# Designing a nanobody against the ribonuclease VapC

The target is VapC, a ribonuclease from Gammaproteobacteria. The site combines helical residues, including the target's Phe26, Gln27, Glu64 and Arg65, with neighbouring loops and strands.

Target sequence: MTGFMLDTDISSYIIRRRPAALAEKFQKHADSLCVSVMTAAELRFGAEKAGRPQLVELVEGFLERLAILDWTDGVCAHYARIRSALEQAGKPIGNMDLLIAAHAVSQRMTLVTNNLRHFAHVPGLKSEVWS

Starting nanobody: QVQLVESGGGLVQAGGSLRLSCAASGRTFSISLMAWFRQAPGKEREFVAAVYLRGSTHYADSVKGRFTISRDNAKNTVFLQMNSLKPEDTAVYYCAAGNSLFTDDFEAVAYYWGQGTQVTVSS

In silico complex, binder last:
């Protein structure tokens, strides 16, 4: 079974915009969707930073509807390998993107993102744009 | 490949109570929604109650205040506490599971179904 992990940016887009054009695609794959706990942390931080109770409610409503996968010890080797490869190629990515990418690779998930360029050089990562 | 097994059905007098259980097994990591539906003889299957992974609940108007849905995430089990039962609650009760980001049309988003358990409420 192919699983799909939503990155933080696409998740935020869904929460803010509720894009009708993507609803059918997301429903088609609904039993296969997840986020990393790192994405859940980033979404909750964004709501906390904004100081708006309605945004907290929207984030929690979104997170209620899909699985949140724990970042466990089993991801560490994938993180180390990926980080080493990207640094050696001179193409580092942001720390949170790296954690999320390693998580997707470790779980054999396709990463769903609006920002393919952020993840283009991550070894072993399958990524897709769903917009 | 999720399997749902209901239990707890039976015969009860009107005004009585029953508690249904449904255990999910298999690959359950992406199932955020668990729900109960029912079907009376000669009628369409209808939604009863739903609960999301973090506890948000929804109820059909006909059961609000009488039925309570809950879940035990450690055991992947959903429960339906049915109080103040009426003869019109007589039906086969089905456990269902699925996910949705955009709709609370719970029948449309449920794609794993149990075999059902009979609940009969006598006058």

Numbering runs sequentially along each chain, without an antibody scheme. All structures and binding effects here are computed, and only experiments could confirm them. Each variant is built on and compared with the reference, the best design so far. Substitutions are always in the nanobody.

## 1. Positions 30 and 104

With serine 30 to threonine and aspartate 104 to glycine, the variant is predicted to bind less tightly than the reference. Ser30 in CDR1 rests on the target's Ser32, and Asp104 in CDR3 forms a salt bridge with its Arg65. The variant cannot be placed reliably. Losing the charge pair is a plausible cause, though threonine may contribute.

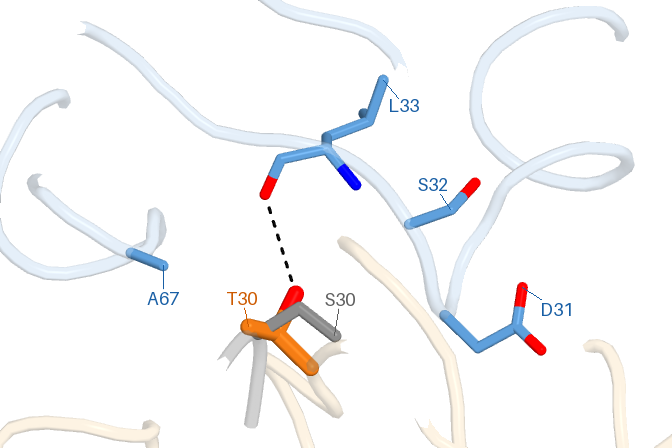
Serine 30 to threonine near the target's Asp31 and Ser32, with the old side chain gray, the new one orange and target residues blue. Only one of the repeated predictions is pictured each time, with dashes for its possible hydrogen bonds; the discussion ignores those that don't recur across predictions.

## 2. Positions 101 and 102

After leucine 101 to asparagine and phenylalanine 102 to glutamate, predicted affinity stands below that of the reference. These CDR3 residues cover a largely nonpolar patch: Leu101 meets the target's Phe26, Phe62, Arg65 and Leu66, and Phe102 its Ile14, Arg18, Ala23 and Phe26. No dependable pose emerges, probably because polar groups are costly to bury here.

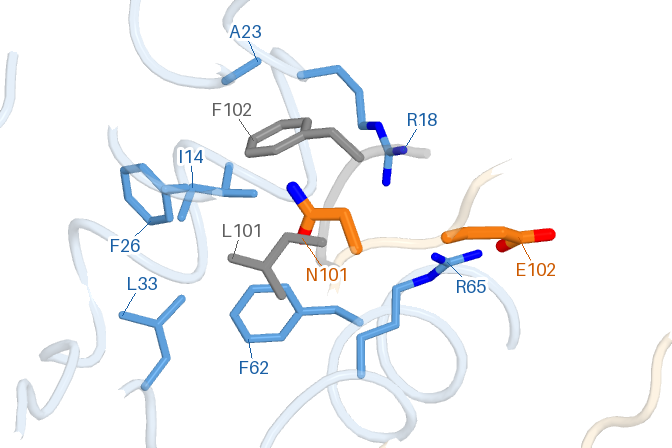
Leucine 101 to asparagine and phenylalanine 102 to glutamate, laid onto the earlier pose by the target's Phe26 and Phe62.

## 3. Positions 53 and 54

Leucine 53 to valine with arginine 54 to asparagine compromises predicted affinity. In CDR2, Leu53 only grazes the target, while Arg54 lies against its Glu64 and Ile68 and hydrogen-bonds to Glu64 and the Leu63 backbone. The variant's position is uncertain. Asparagine may lack the reach and charge this spot favors.

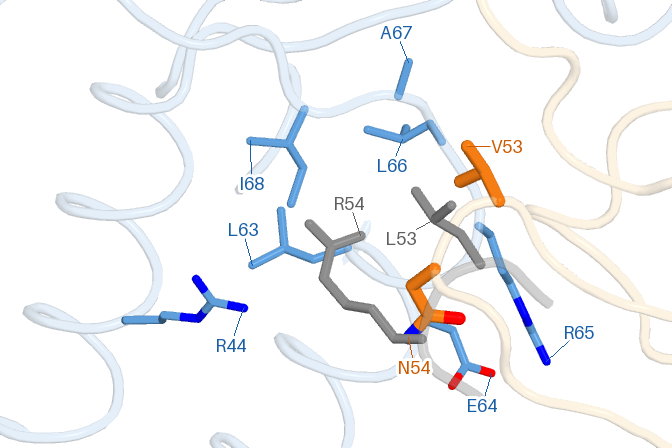
Leucine 53 to valine and arginine 54 to asparagine beside the target's Leu63, Glu64 and Ile68.

## 4. Positions 99 and 100

The variant with asparagine 99 to serine and serine 100 to alanine is expected to bind more tightly, and becomes the reference. Asn99 hydrogen-bonds to the backbone of the target's Ala30. Ser99 instead bonds through its own backbone to the target's Gln27 and touches Ala30 and Asp31. Ala100 keeps the backbone bond to the target's Arg65. Smaller side chains may let CDR3 settle more snugly.

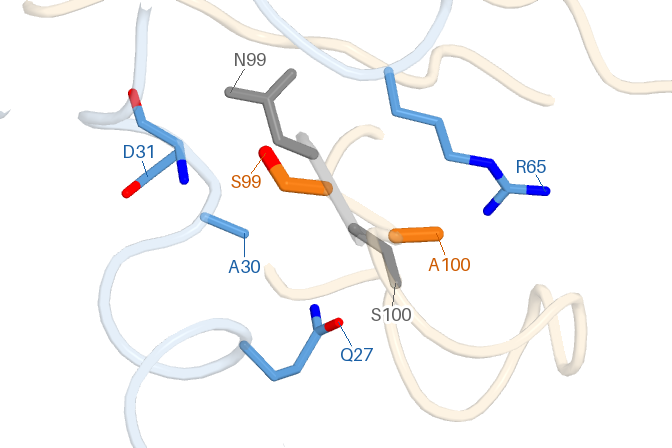
Asparagine 99 to serine and serine 100 to alanine near the target's Gln27, Ala30 and Arg65.

## 5. Positions 100 and 102

After alanine 100 to serine and phenylalanine 102 to glycine, computed affinity falls far below that of the reference. No convincing complex forms. The starting design docks with serine at 100, so suspicion falls on glycine, which removes the ring covering the target's Ile14, Arg18, Ala23 and Phe26.

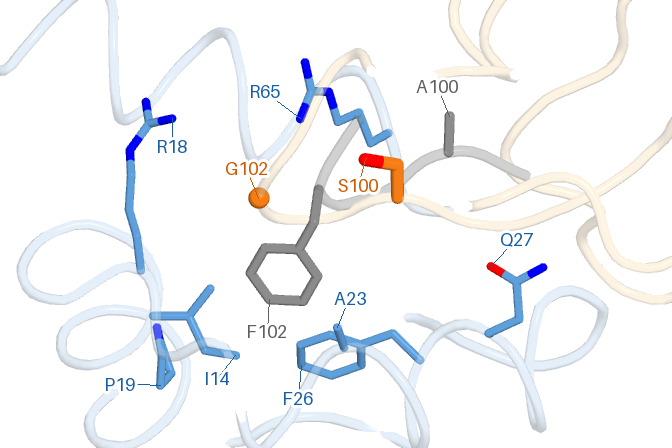
Alanine 100 to serine and phenylalanine 102 to glycine by the target's Arg18, Phe26 and Arg65.

## 6. Positions 52 and 54

Tyrosine 52 to glutamate with arginine 54 to leucine severely compromises predicted affinity. Tyr52 lies across the target's Glu64 and Arg65, hydrogen-bonding to the latter, while Arg54 bonds to its backbone at Leu63 and Leu66. The variant has no reliable pose. Adding a negative charge and removing a positive one near Glu64 could both hurt.

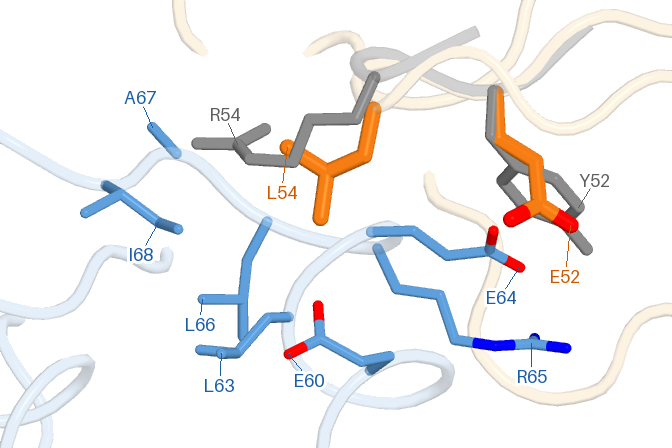
Tyrosine 52 to glutamate and arginine 54 to leucine, laid onto the earlier pose by the target's Glu64 and Arg65.

## 7. Positions 54 and 56

With arginine 54 to leucine and serine 56 to alanine, the variant is predicted to bind far less tightly. Both original residues touch the target's Glu64, and the variant cannot be docked with confidence. Leu54, shared with the previous variant, is the likelier cause, since its side chain offers neither charge nor hydrogen bonds.

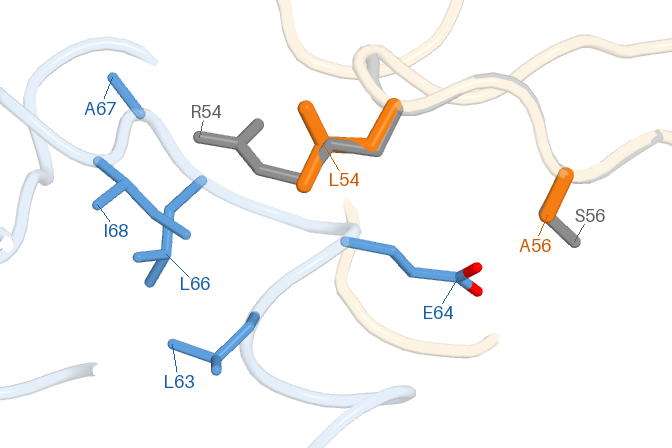
Arginine 54 to leucine and serine 56 to alanine, laid onto the earlier pose near the target's Glu64 and Ile68.

## 8. Positions 30 and 56

After serine 30 to glycine and serine 56 to lysine, predicted affinity stands above that of the reference, and both substitutions carry forward. Gly30 gives up serine's hydrogen bond to the backbone of the target's Leu33. Lys56 keeps the contact with the target's Glu64 and adds a backbone hydrogen bond to it. Its positive charge may suit that acidic neighbour, although no salt bridge appears.

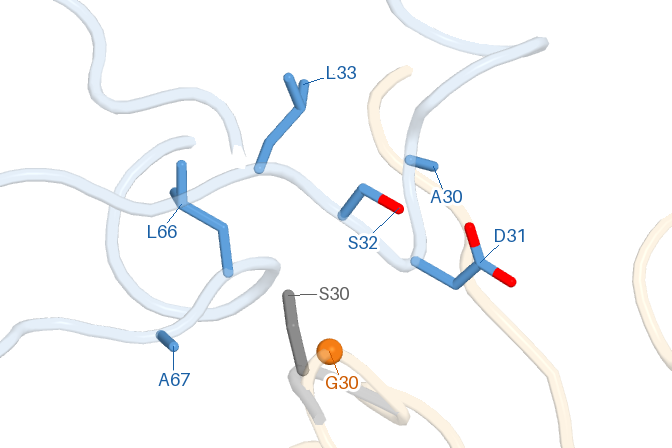
Serine 30 to glycine near the target's Asp31 and Leu33.

## 9. Positions 32, 102 and 109

Serine 32 to glycine, phenylalanine 102 to leucine and valine 109 to alanine together improve predicted affinity, giving a new reference. Gly32 loses serine's bond to the backbone of the target's Arg65. Leu102 still covers the target's Arg18, Ala23 and Phe26, trading Ile14 for Pro19. Where Val109 only brushes the target's Gln27, Ala109 makes a backbone hydrogen bond. Less bulk may allow a closer fit, but no single substitution can take the credit.

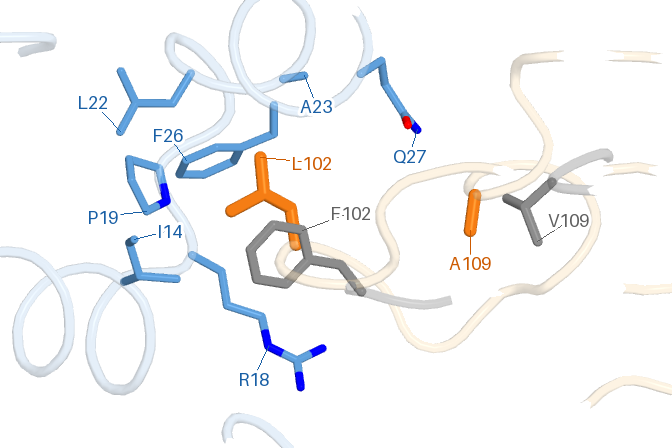
Phenylalanine 102 to leucine and valine 109 to alanine by the target's Pro19, Phe26 and Gln27.

## 10. Positions 32, 99 and 103

The variant with glycine 32 to glutamate, serine 99 to glycine and threonine 103 to arginine is expected to bind much less tightly. Its placement is unresolved. Gly32 sits near the target's Ala30 and Arg65, where glutamate may not fit. Glycine removes the Ser99 side chain by the target's Phe26, and Arg103 brings positive charge toward its Arg18 and Arg65. Any of these could matter.

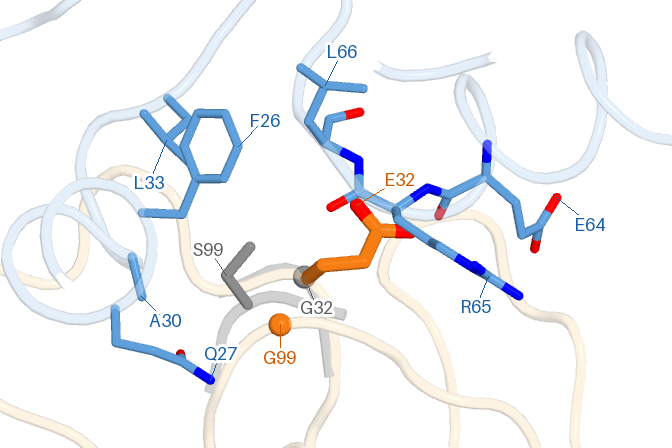
Glycine 32 to glutamate and serine 99 to glycine, laid onto the earlier pose near the target's Phe26, Ala30 and Arg65.

## 11. Positions 29 and 54

After phenylalanine 29 to valine and arginine 54 to lysine, predicted affinity is about level with that of the reference, which stays. Phe29 spans the target's Ser32, Cys34, Ala67, Leu69 and Met109, whereas Val29 reaches only Ser32 and Leu33. Lys54 loses the target's Ile68 but retains the charge and the backbone bond with Glu64. Neither the ring nor arginine itself seems essential.

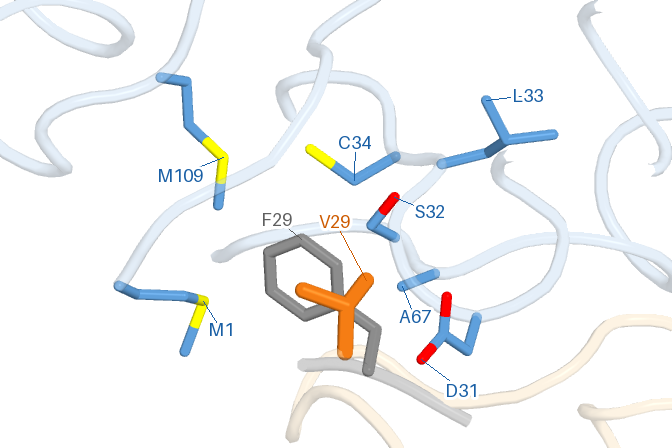
Phenylalanine 29 to valine near the target's Ser32, Cys34 and Met109.

## 12. Positions 52 and 99

Tyrosine 52 to tryptophan with serine 99 to glycine lowers predicted affinity. Trp52 still lies on the target's Glu64 and Arg65 but, lacking tyrosine's hydroxyl, loses the hydrogen bond to Arg65. Gly99 keeps its bond to the target's Gln27 and loses contact with Phe26. Either loss could explain the decline.

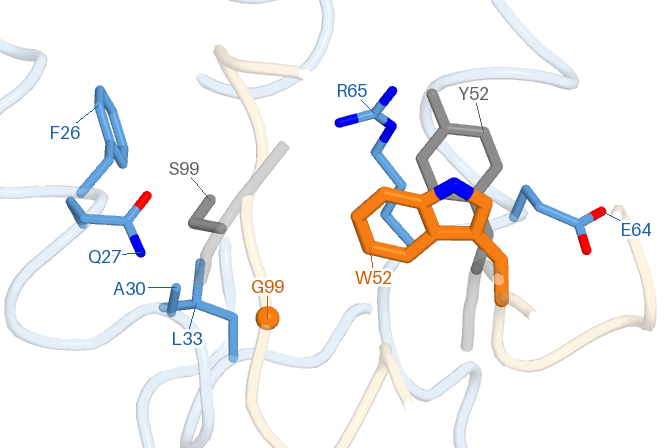
Tyrosine 52 to tryptophan and serine 99 to glycine by the target's Phe26, Glu64 and Arg65.

## 13. Positions 29 and 54

With phenylalanine 29 to lysine and arginine 54 to leucine, the variant is predicted to bind far less tightly. Lys29 leaves the mostly nonpolar surface around the target's Cys34 and Met109 and just skims Asp31. Leu54 still touches the target's Glu64, but it and neighbouring Gly55 lose their backbone bonds there. Compared with variant 11, this suggests a preference for nonpolar at 29, positive at 54, or both.

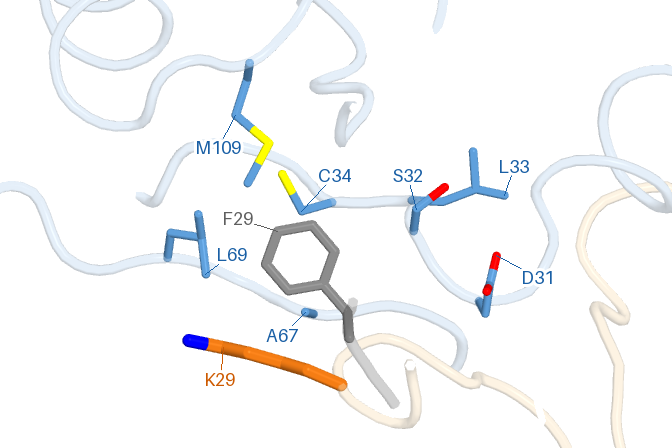
Phenylalanine 29 to lysine near the target's Asp31, Cys34 and Met109.

## 14. Positions 31 and 32

After isoleucine 31 to methionine and glycine 32 to arginine, computed affinity stands far below that of the reference. Ile31 rests on the target's Ala30 and Asp31, and the variant finds no trustworthy pose. Both charges have now fared badly at the nanobody's position 32, hinting at limited room, though neither was tried alone.

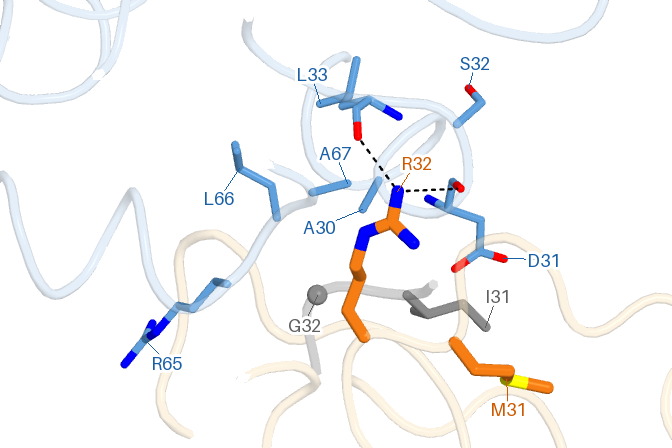
Isoleucine 31 to methionine and glycine 32 to arginine by the target's Ala30, Asp31 and Arg65.

## 15. Positions 29 and 31

Phenylalanine 29 to leucine with isoleucine 31 to valine improves predicted affinity, and this variant becomes the reference. Leu29 keeps the backbone bond with the target's Asp31 and the packing on Ser32, Cys34 and Met109, while releasing Ala67 and Leu69. Val31 retains the target's Asp31 but leaves Ala30. These mostly reduced contacts do not explain the gain.

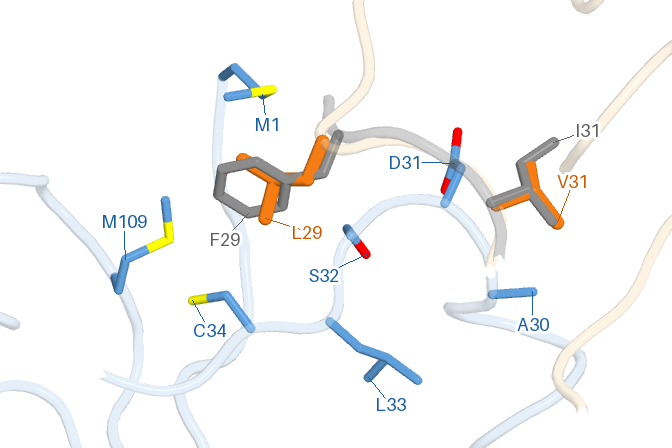
Phenylalanine 29 to leucine and isoleucine 31 to valine near the target's Asp31, Cys34 and Met109.

## 16. Positions 99, 101 and 102

The variant with serine 99 to threonine, leucine 101 to isoleucine and leucine 102 to valine is expected to bind less tightly. The old contacts persist, with Thr99 adding packing on the target's Gln27 and Ile101 reaching its Ile14, so contacts do not account for the drop. All three new residues branch next to the backbone, which might strain the loop.

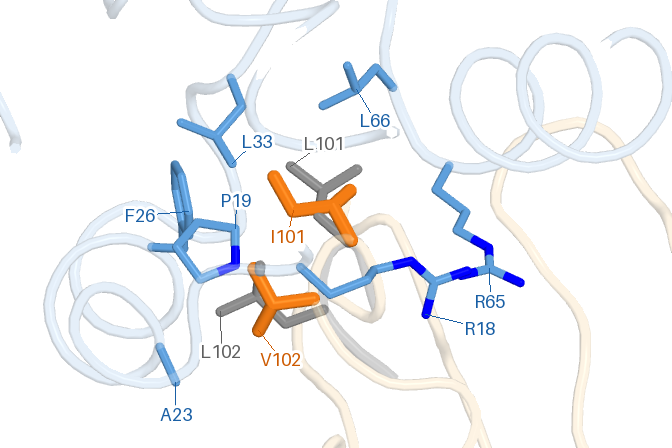
Leucine 101 to isoleucine and leucine 102 to valine by the target's Arg18, Phe26 and Leu66.

## What the predictions favor

Variant 15 is the best overall, with a confidently modelled interface and far better predicted binding than the start. It carries the substitutions from variants 4, 8, 9 and 15.

Final nanobody: QVQLVESGGGLVQAGGSLRLSCAASGRTLGVGLMAWFRQAPGKEREFVAAVYLRGKTHYADSVKGRFTISRDNAKNTVFLQMNSLKPEDTAVYYCAAGSALLTDDFEAAAYYWGQGTQVTVSS

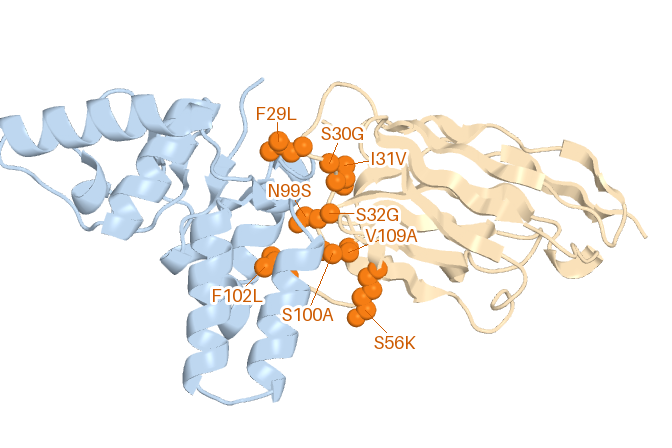
The final complex, with the target pale blue, the nanobody pale orange and side chains that differ from the start as orange spheres.

Because substitutions came in groups, each preference is an inference. In CDR3, the predictions favor leucines at 101 and 102 over the patch around the target's Phe26, and Asp104 paired with its Arg18 and Arg65. Small residues at 99, 100 and 109 accompany backbone bonds to the target's Gln27 and Arg65.

In CDR2, they favor tyrosine at 52, bonded to the target's Arg65, and long, positive side chains at 54 and 56 beside its Glu64. In CDR1, they favor leucine at 29 against the target's Cys34 and Met109, followed by a compact glycine, valine and glycine.

The choices to avoid are polar residues at 101 and 102, glycine at 99, 102 or 104, leucine or asparagine at 54, lysine at 29, and large charged side chains at 32.